# A minibinder for a bacterial recombinase

The target is a bacterial recombinase.

Target sequence: MENRKKKAWIYTRIDAPEDSHGTLKKQYEQLNTYGEQFQMKIAGSSSDMGEETRLERSGLNLFLEAKDSREIEVLLILDSSRISRDKNLCREFLCRMTKAGLRCVLLWRGFYLSVRSRRMKQEVHRWIIT

Starting binder sequence: QLSPASRRRFMDAVAEAAEGVQKTDSPREKLRIFRRQARRLLREGDPDAAREFDRRVVAPAEAAGDDHVVDLHLLQ

Modelled complex:
């Protein structure tokens, strides 16, 4: 059985200068720190600017085009609002990602959520958290 | 932004939920556990902590639905 770093993609988004999640750089730094803490390899990143009412956007499209060729296993985002504030769009996105076999990790200060499909096996966590 | 007291109650709810959801693989049971914590925060008279818990935990779990498993983990 081989132990290797999970490959992750970082996705960030801002609505406007007053975005409560900070600048795109700050969001990236938070997610990159998580990836290092969990021994992930960051295999790519993308961003979007502006309020989006659909999932068709350039930063998400870059991820979708790259995820198979770069063997991405984890999508790192700060929370579901980076995808959409609309629950139905978030559900559509989560279904699309988990059907592709990815985990979505929603990271906040002090905790994270990991979202996987029911059919995906629960993995033994081999990451060291210190 | 939460007050220091509300943030403590929020993180306590996160910690309890994280422990509870480890005991089941049922998405419906996990969602019930998350919702119980949000209701507890309201009963304790902290609507700001309850709203934040709903936003950060309950809403993503509701969006995930019955086809997904949501696990919650503490960080340092």
């Amino acid at each position: 059985m081989e132990n290797r770093k999970k490959k992750a993609w970082i996705y960030t988004r801002i609505d406007a200068p007053e975005d409560s999640h900070g600048t795109l750089k700050k969001q990236y730094e938070q997610l990159n720190t998580y990836g290092e803490q969990f021994q992930m390899k960051i295999a790519g990143s993308s961003s979007d600017m502006g309020e989006e009412t659909r999932l068709e956007r350039s930063g998400l499209n870059l991820f979708l085009e790259a995820k198979d060729s770069r063997e991405i296993e984890v999508l790192l985002i700060l929370d579901s609002s980076r995808i959409s504030r609309d629950k139905n769009l978030c559900r559509e996105f989560l279904c699309r990602m988990t059907k592709a076999g990815l985990r979505c990790v929603l990271l906040w200060r002090g905790f994270y959520l990991s979202v996987r499909s029911r059919r995906m096996k629960q993995e033994v966590h081999r990451w060291i958290i210190t | 932004q939460l007050s220091p007291a509300s943030r403590r109650r929020f993180m306590d709810a996160v910690a309890e939920a994280a422990e509870g959801v480890q005991k089941t693989d049922s998405p419906r049971e996990k969602l019930r556990i998350f919702r119980r914590q949000a209701r507890r925060l309201l009963r304790e008279g902290d609507p700001d902590a309850a709203r934040e818990f709903d936003r950060r935990v309950v809403a993503p779990a509701e969006a995930a639905g019955d086809d997904h498993v949501v696990d919650l983990h503490l960080l340092q």

All structures here are computed, and every gain, loss or preservation of binding is a prediction rather than a measurement.

## The binder's strand and its surroundings

Round 1 puts tryptophan in place of Arg7 and glutamate in place of His68. This variant, set against the starting design, is predicted to be a weaker binder. No reliable pose emerges. Binder Arg7 sits near the like-charged target Arg109, while His68, on the binder's strand, hydrogen-bonds to target Thr98 and rests against Cys95 and Val115 through Ser117. A carboxylate may suit that partly nonpolar patch poorly, but either mutation could be responsible. The starting design remains the working design.

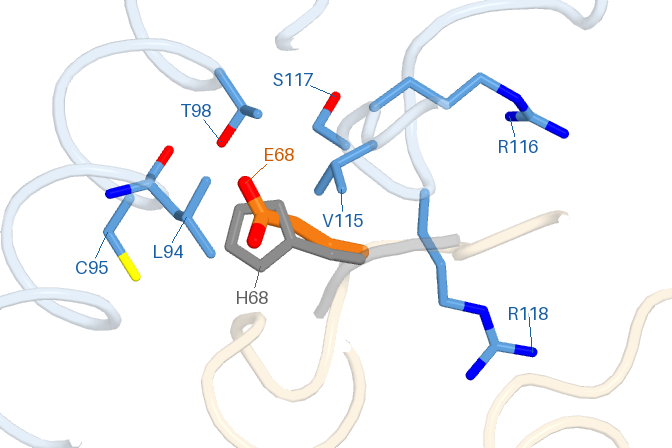
Glutamate in place of His68, laid onto the earlier pose near target Thr98 and Val115, with the old side chain gray, the new one orange and target residues blue. Dashes in these pictures mark polar contacts in a single prediction; some don't hold up in repeat predictions, and the text doesn't count them.

Round 2 tries threonine in place of Val58 and proline in place of Val69. The binder bearing them falls far below the working design in predicted binding. It has no dependable pose. Val58, in helix 3, makes no lasting target contact, but Val69 pairs its backbone with target Arg116. Proline lacks an amide hydrogen and fits strands badly, making it the likelier cause.

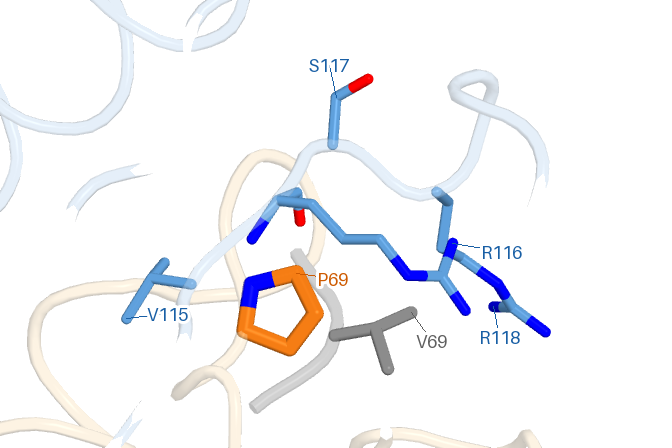
Proline in place of Val69, laid onto the earlier pose beside target Arg116 and Arg118.

Round 3 introduces lysine in place of Glu52 and methionine in place of Asp67. Predicted affinity drops sharply. Glu52, in helix 3, only grazes target Trp108, and Asp67, in the loop before the strand, bonds backbone to backbone with target Arg118. Losing two acids may be unfavorable against an arginine-rich surface, though without a credible pose the cause stays open.

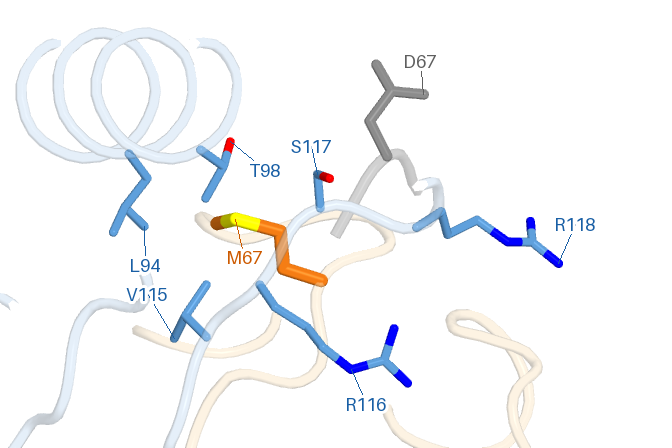
Methionine in place of Asp67, laid onto the earlier pose near target Ser117 and Arg118.

Round 4 tests isoleucine in place of Val69. Put simply, it is predicted to make the binder stick more tightly. Like valine, isoleucine bonds to the target's Arg116 backbone and leans on Arg116 and Arg118. It keeps the branched shape that favors strands, and its extra carbon may better cover the arginines' nonpolar stems. Elsewhere, binder Pro60 reaches target Ser80 and the backbone of binder Asp66 bonds to Arg118, although binder Met11 leaves target Phe111 and binder Arg55 nears target Arg82. This becomes the working design.

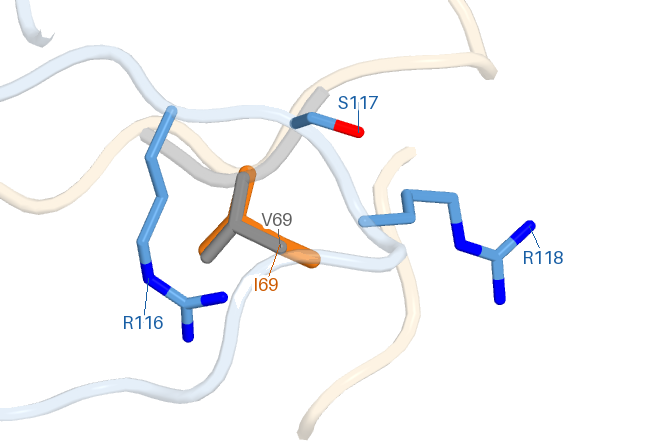
Isoleucine in place of Val69, beside target Arg116, Ser117 and Arg118.

## Helix 3 and the far end of the strand

Round 5 brings tyrosine in place of Arg55 and serine in place of His73. The predicted verdict is greatly reduced binding. In the working design, Arg55 of helix 3 hydrogen-bonds to target Ser20, and His73 meets target Tyr112 through both backbone and side chain. Serine would offer that ring little surface, but the variant cannot be placed with confidence and the two effects are inseparable.

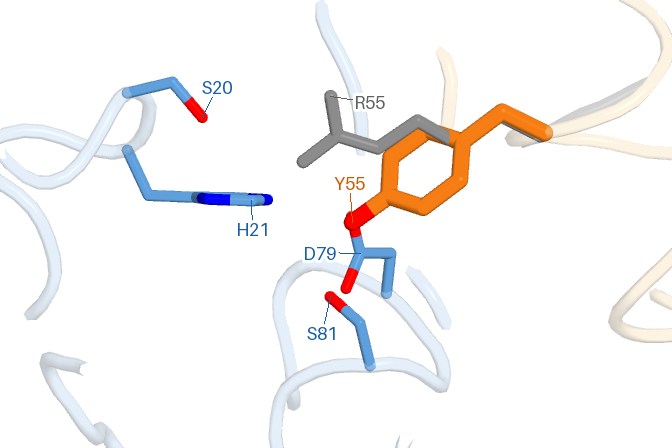
Tyrosine in place of Arg55, laid onto the earlier pose near target Ser20, His21 and Asp79.

Round 6 uses alanine in place of Ile69 and proline in place of Leu75. With these, the binder is expected to bind far less avidly. Ala69 keeps the backbone bond to target Arg116 but no longer reaches Arg118. Leu75, just past the strand, lies against target Tyr34, Phe38, Phe111 and Tyr112 and bonds to the Gly110 backbone. Proline loses that bond and touches only Gly110 and Ile129. New contacts elsewhere, including binder Phe10 with target Trp108, apparently fail to compensate.

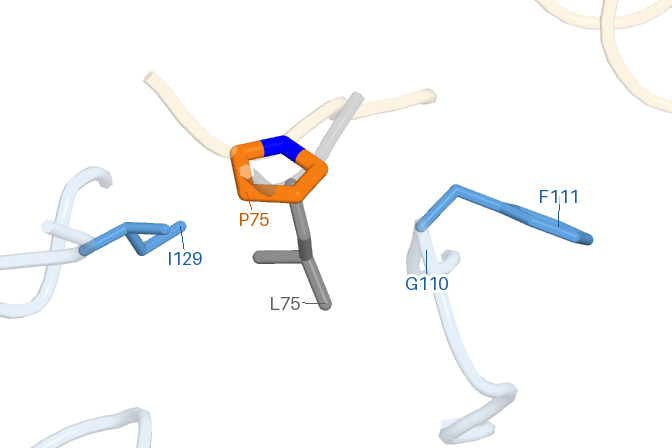
Proline in place of Leu75, with the old binder laid onto the new pose near target Gly110, Phe111 and Ile129.

Round 7 places methionine in place of Val57. This variant, set against the working design, is predicted to be a much weaker binder. It yields no trustworthy pose. Val57 presses from helix 3 onto target Phe111, and the result suggests a snug space that accepts a compact hydrophobic group but not this longer one.

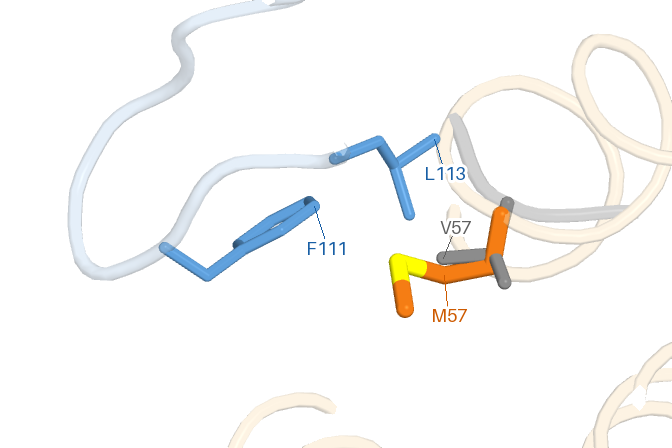
Methionine in place of Val57, laid onto the earlier pose beside target Phe111 and Leu113.

Round 8 combines glutamine in place of Ala63 with tyrosine in place of Asp67. The binder bearing them badly underperforms the working design in the prediction. Ala63, in helix 3, touches target Cys90, and Asp67 bonds to the target's Arg118 backbone. As in round 3, replacing Asp67 coincides with an unresolved pose. The loop may need aspartate, although neither round isolates it.

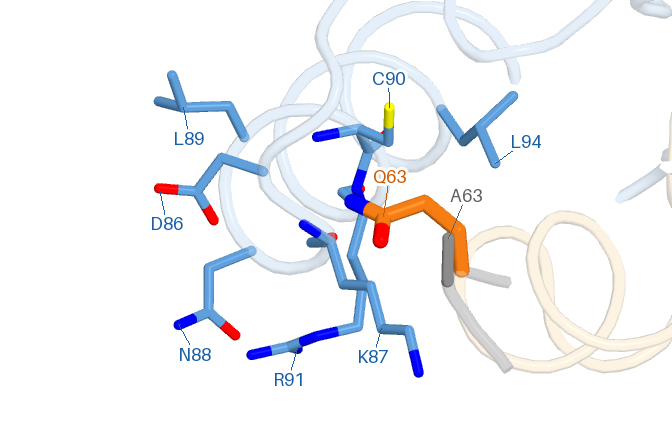
Glutamine in place of Ala63, laid onto the earlier pose near target Lys87, Cys90 and Arg91.

Round 9 sets proline in place of His73 and alanine in place of Leu74. Computed affinity falls steeply. No convincing pose is found. Leu74 merely brushes target Gly110 and Phe111, whereas His73 pairs with the target's Tyr112 backbone. Proline probably interrupts that pairing.

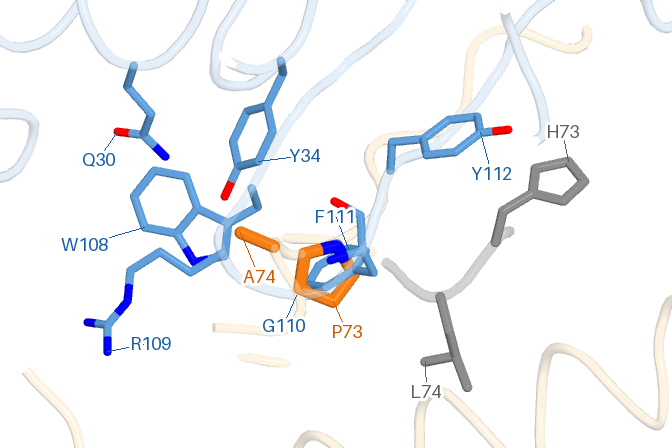
Proline in place of His73 and alanine in place of Leu74, laid onto the earlier pose near target Gly110, Phe111 and Tyr112.

Round 10 puts glutamine in place of Arg55 and tyrosine in place of Arg56. Together they are predicted to make the binder stick more tightly. Gln55 gives up the bond to target Ser20, escapes the like charge of Arg82 and just skims Arg85. Arg56 bonds to target His21, forms a salt bridge with Asp79 and touches Trp108 and Phe111; Tyr56 simply lies against Asp79 and Trp108. Less positive charge and aromatic packing may outweigh the lost polar bonds, though neither mutation can take sole credit. Both enter the working design.

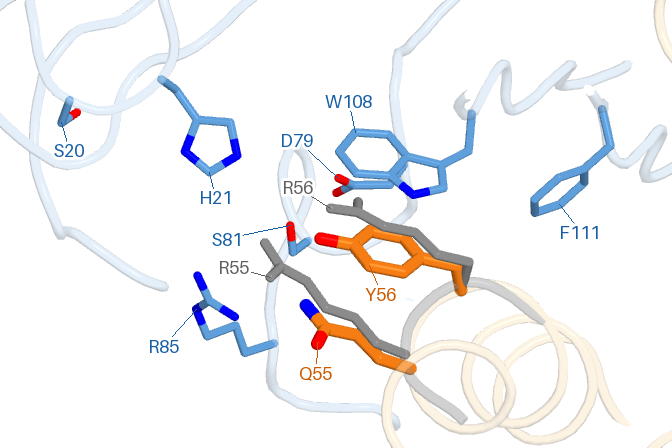
Tyrosine in place of Arg56 and glutamine in place of Arg55, near target Asp79, Arg85 and Trp108.

## Around the target's aromatic residues

Round 11 tries tryptophan in place of Glu52 and methionine in place of Leu75. The computed verdict is sharply reduced binding. Glu52 now hydrogen-bonds to target Trp108, and tryptophan replaces that bond with packing alone. Met75 keeps most of leucine's contacts, trading target Phe38 for Leu107. The lost hydrogen bond is a plausible cause, but the pair cannot prove it.

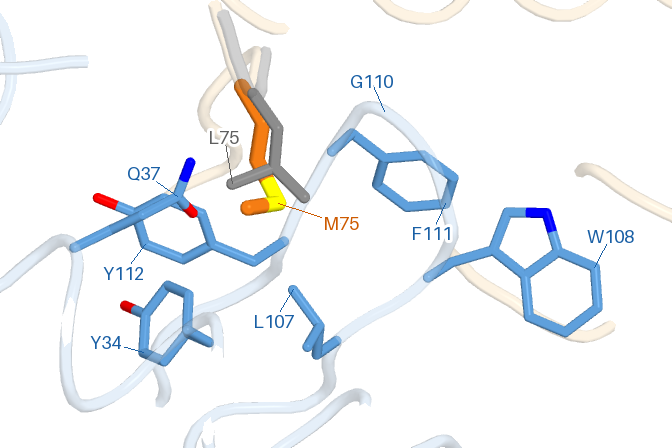
Methionine in place of Leu75, among target Tyr34, Leu107, Phe111 and Tyr112.

Round 12 tests phenylalanine in place of Leu72. With it, the binder is expected to bind much less avidly. The model settles on no firm pose. Leu72 nestles from the strand against target Phe111 and Leu113, where a rigid, larger ring probably does not fit despite being hydrophobic.

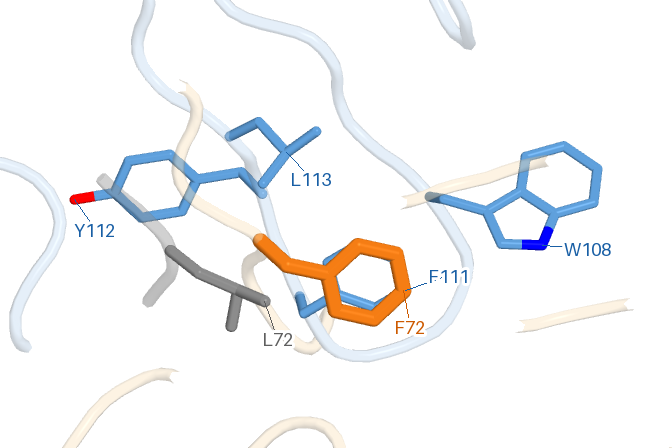
Phenylalanine in place of Leu72, laid onto the earlier pose beside target Phe111 and Leu113.

Round 13 introduces asparagine in place of Gln22 and aspartate in place of Leu74. This variant is predicted to be a weaker binder than the working design. Position 22, in helix 1, has no steady target contact either way, and position 74 still only brushes target Gly110 and Phe111, so their own contacts do not explain the result. Binder Val70 loses target Val115 and Leu75 loses target Tyr34, while Asp71 gains a salt bridge to target Arg116 and His73 reaches target His125. The strand may sit slightly differently.

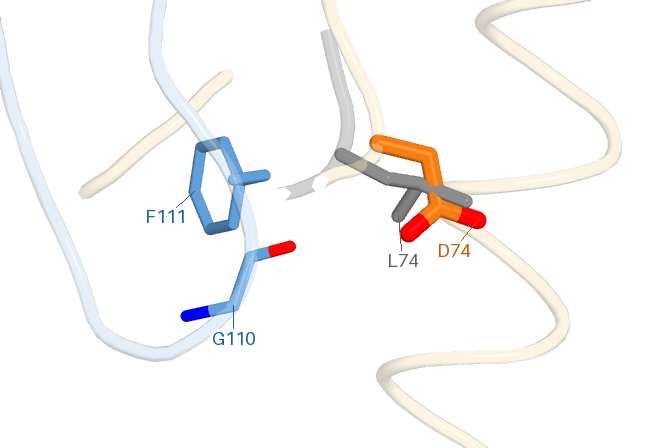
Aspartate in place of Leu74, near target Gly110 and Phe111.

Round 14 uses proline in place of Glu52. The binder bearing it is predicted to underperform the working design by a wide margin. The hydrogen bond to target Trp108 disappears, with no contact replacing it. This agrees with round 11, though proline may also distort helix 3. Glu52 stays.

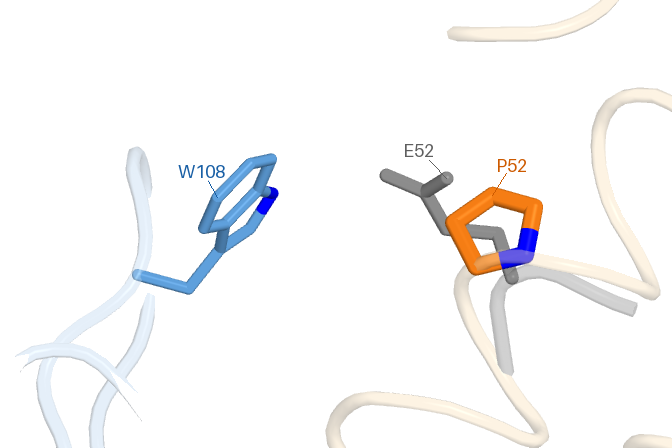
Proline in place of Glu52, near target Trp108.

## The flanks and center of the interface

Round 15 brings glutamate in place of Ala63 and alanine in place of His68. With these introduced, predicted affinity rises. Ala63 bonds through its backbone to target Arg91; Glu63 instead hydrogen-bonds to Ser80 and rests against Lys87 and Cys90, where the lysine should welcome an acid. Ala68 surrenders histidine's bond to target Thr98 and most of its packing. Binder Pro60 also leaves Ser80, and binder Glu62 loses its salt bridge with Lys87. The gain could reflect the new polar contact, relief of crowding at position 68, or both. The pair is carried forward.

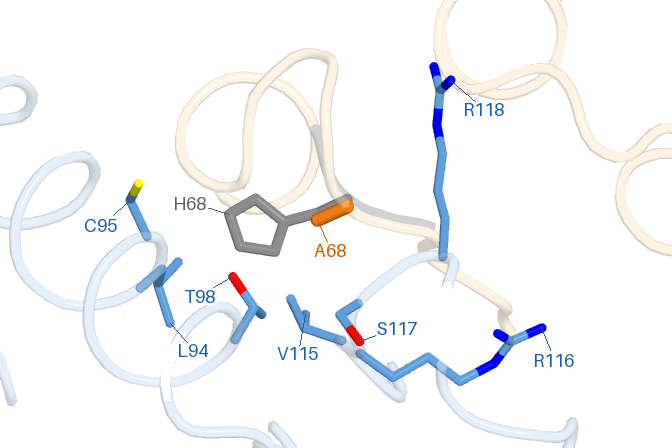
Alanine in place of His68, near target Leu94, Thr98, Val115 and Arg116.

Round 16 combines glutamine in place of Ala59 with asparagine in place of Asp71. Put simply, the binder is predicted to stick about as before. Gln59 reaches from helix 3 to bond with and lie against target Lys87, which alanine hardly touches, but binder Glu63 loses its contact there, perhaps cancelling the benefit. Asn71 preserves the backbone bond to target Ser114. The working design is unchanged.

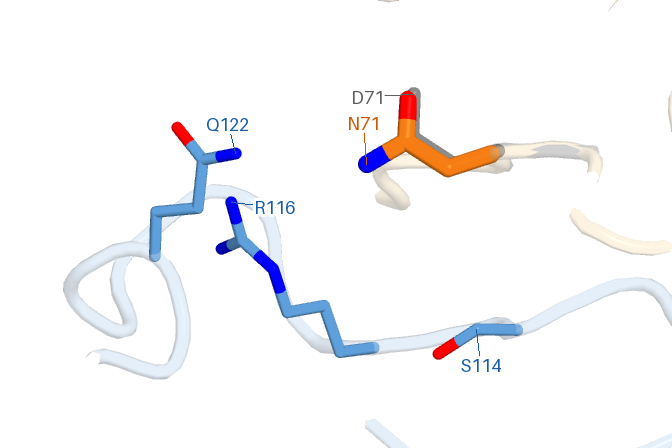
Asparagine in place of Asp71, near target Ser114, Arg116 and Gln122.

Round 17 puts valine in place of Leu75. The predicted verdict is essentially unchanged binding. Valine no longer reaches target Tyr34 or Leu107, but keeps the Gly110 backbone bond and the packing on Phe111 and Tyr112, suggesting that these matter more. Leu75 is retained.

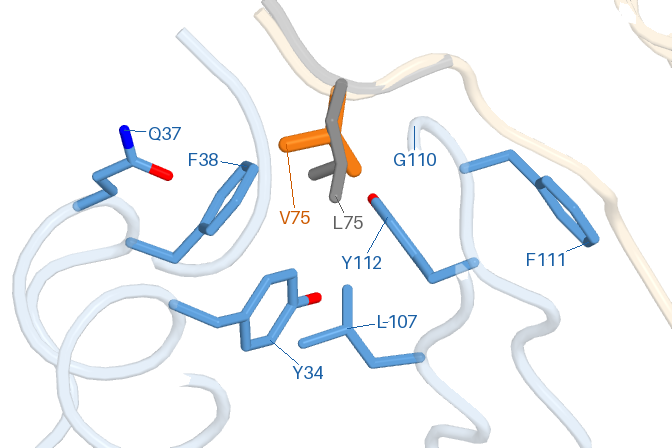
Valine in place of Leu75, near target Tyr34, Gly110, Phe111 and Tyr112.

Round 18 tries methionine in place of Gln1 and lysine in place of Leu72. With these, the binder is expected to bind far less avidly. Its placement is uncertain. Terminal Gln1 scarcely meets target Arg109, whereas lysine would bring a charge against the nonpolar target Phe111 and Leu113. Alongside round 12, this suggests position 72 is sensitive to both shape and polarity.

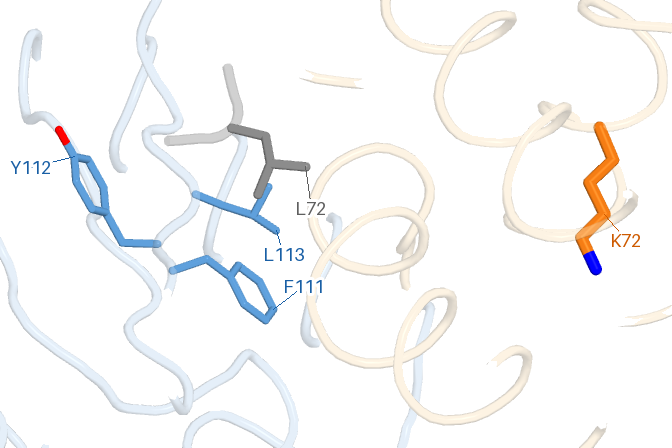
Lysine in place of Leu72, laid onto the earlier pose beside target Phe111 and Leu113.

Round 19 tests leucine in place of Ala68. This variant, set against the working design, is predicted to be a weaker binder. Leucine packs against target Leu94, Cys95 and Val115, and binder Glu62 and Glu63 recover bonds to target Lys87 and Arg91, respectively. However, binder Val70 loses Val115. Bulk at position 68 may displace the strand, so added contact need not help. Ala68 stays.

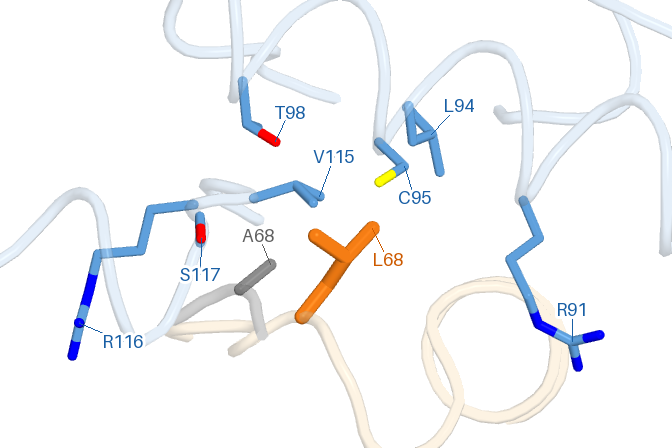
Leucine in place of Ala68, against target Leu94, Cys95 and Val115.

## What the target asks of a binder

The best design is that of round 15, carrying Gln55, Tyr56, Glu63, Ala68 and Ile69. It is predicted to bind far better than the starting design, with a confidently modelled interface.

Final binder sequence: QLSPASRRRFMDAVAEAAEGVQKTDSPREKLRIFRRQARRLLREGDPDAAREFDQYVVAPAEEAGDDAIVDLHLLQ

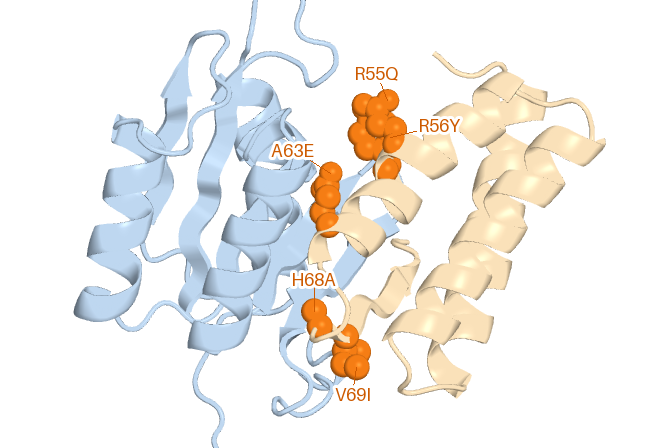
The final complex, with the target pale blue, the binder pale orange and side chains that differ from the start as orange spheres.

The predictions favor an unbroken binder strand, with the backbones of positions 69, 71, 73 and 75 bonded to target Arg116, Ser114, Tyr112 and Gly110. Isoleucine suits position 69, alanine suits 68, and either leucine or valine serves at 75. Binder Phe10, Val14, Val57, Pro60, Val70 and Leu72 cover the nonpolar surface around target Phe111 and Leu113, with valine preferred at 57 and leucine at 72.

Along helix 3, the predictions favor Glu52 bonding to target Trp108, neutral Gln55 together with aromatic Tyr56, and Glu63 near target Lys87, a residue whose benefit was seen only alongside Ala68. They argue against enlarging positions 57, 68 or 72 and against proline at 52. With less certainty, because those mutations came in pairs, they also discourage proline along the pairing strand, charge at 72, and replacing Asp67 or His73.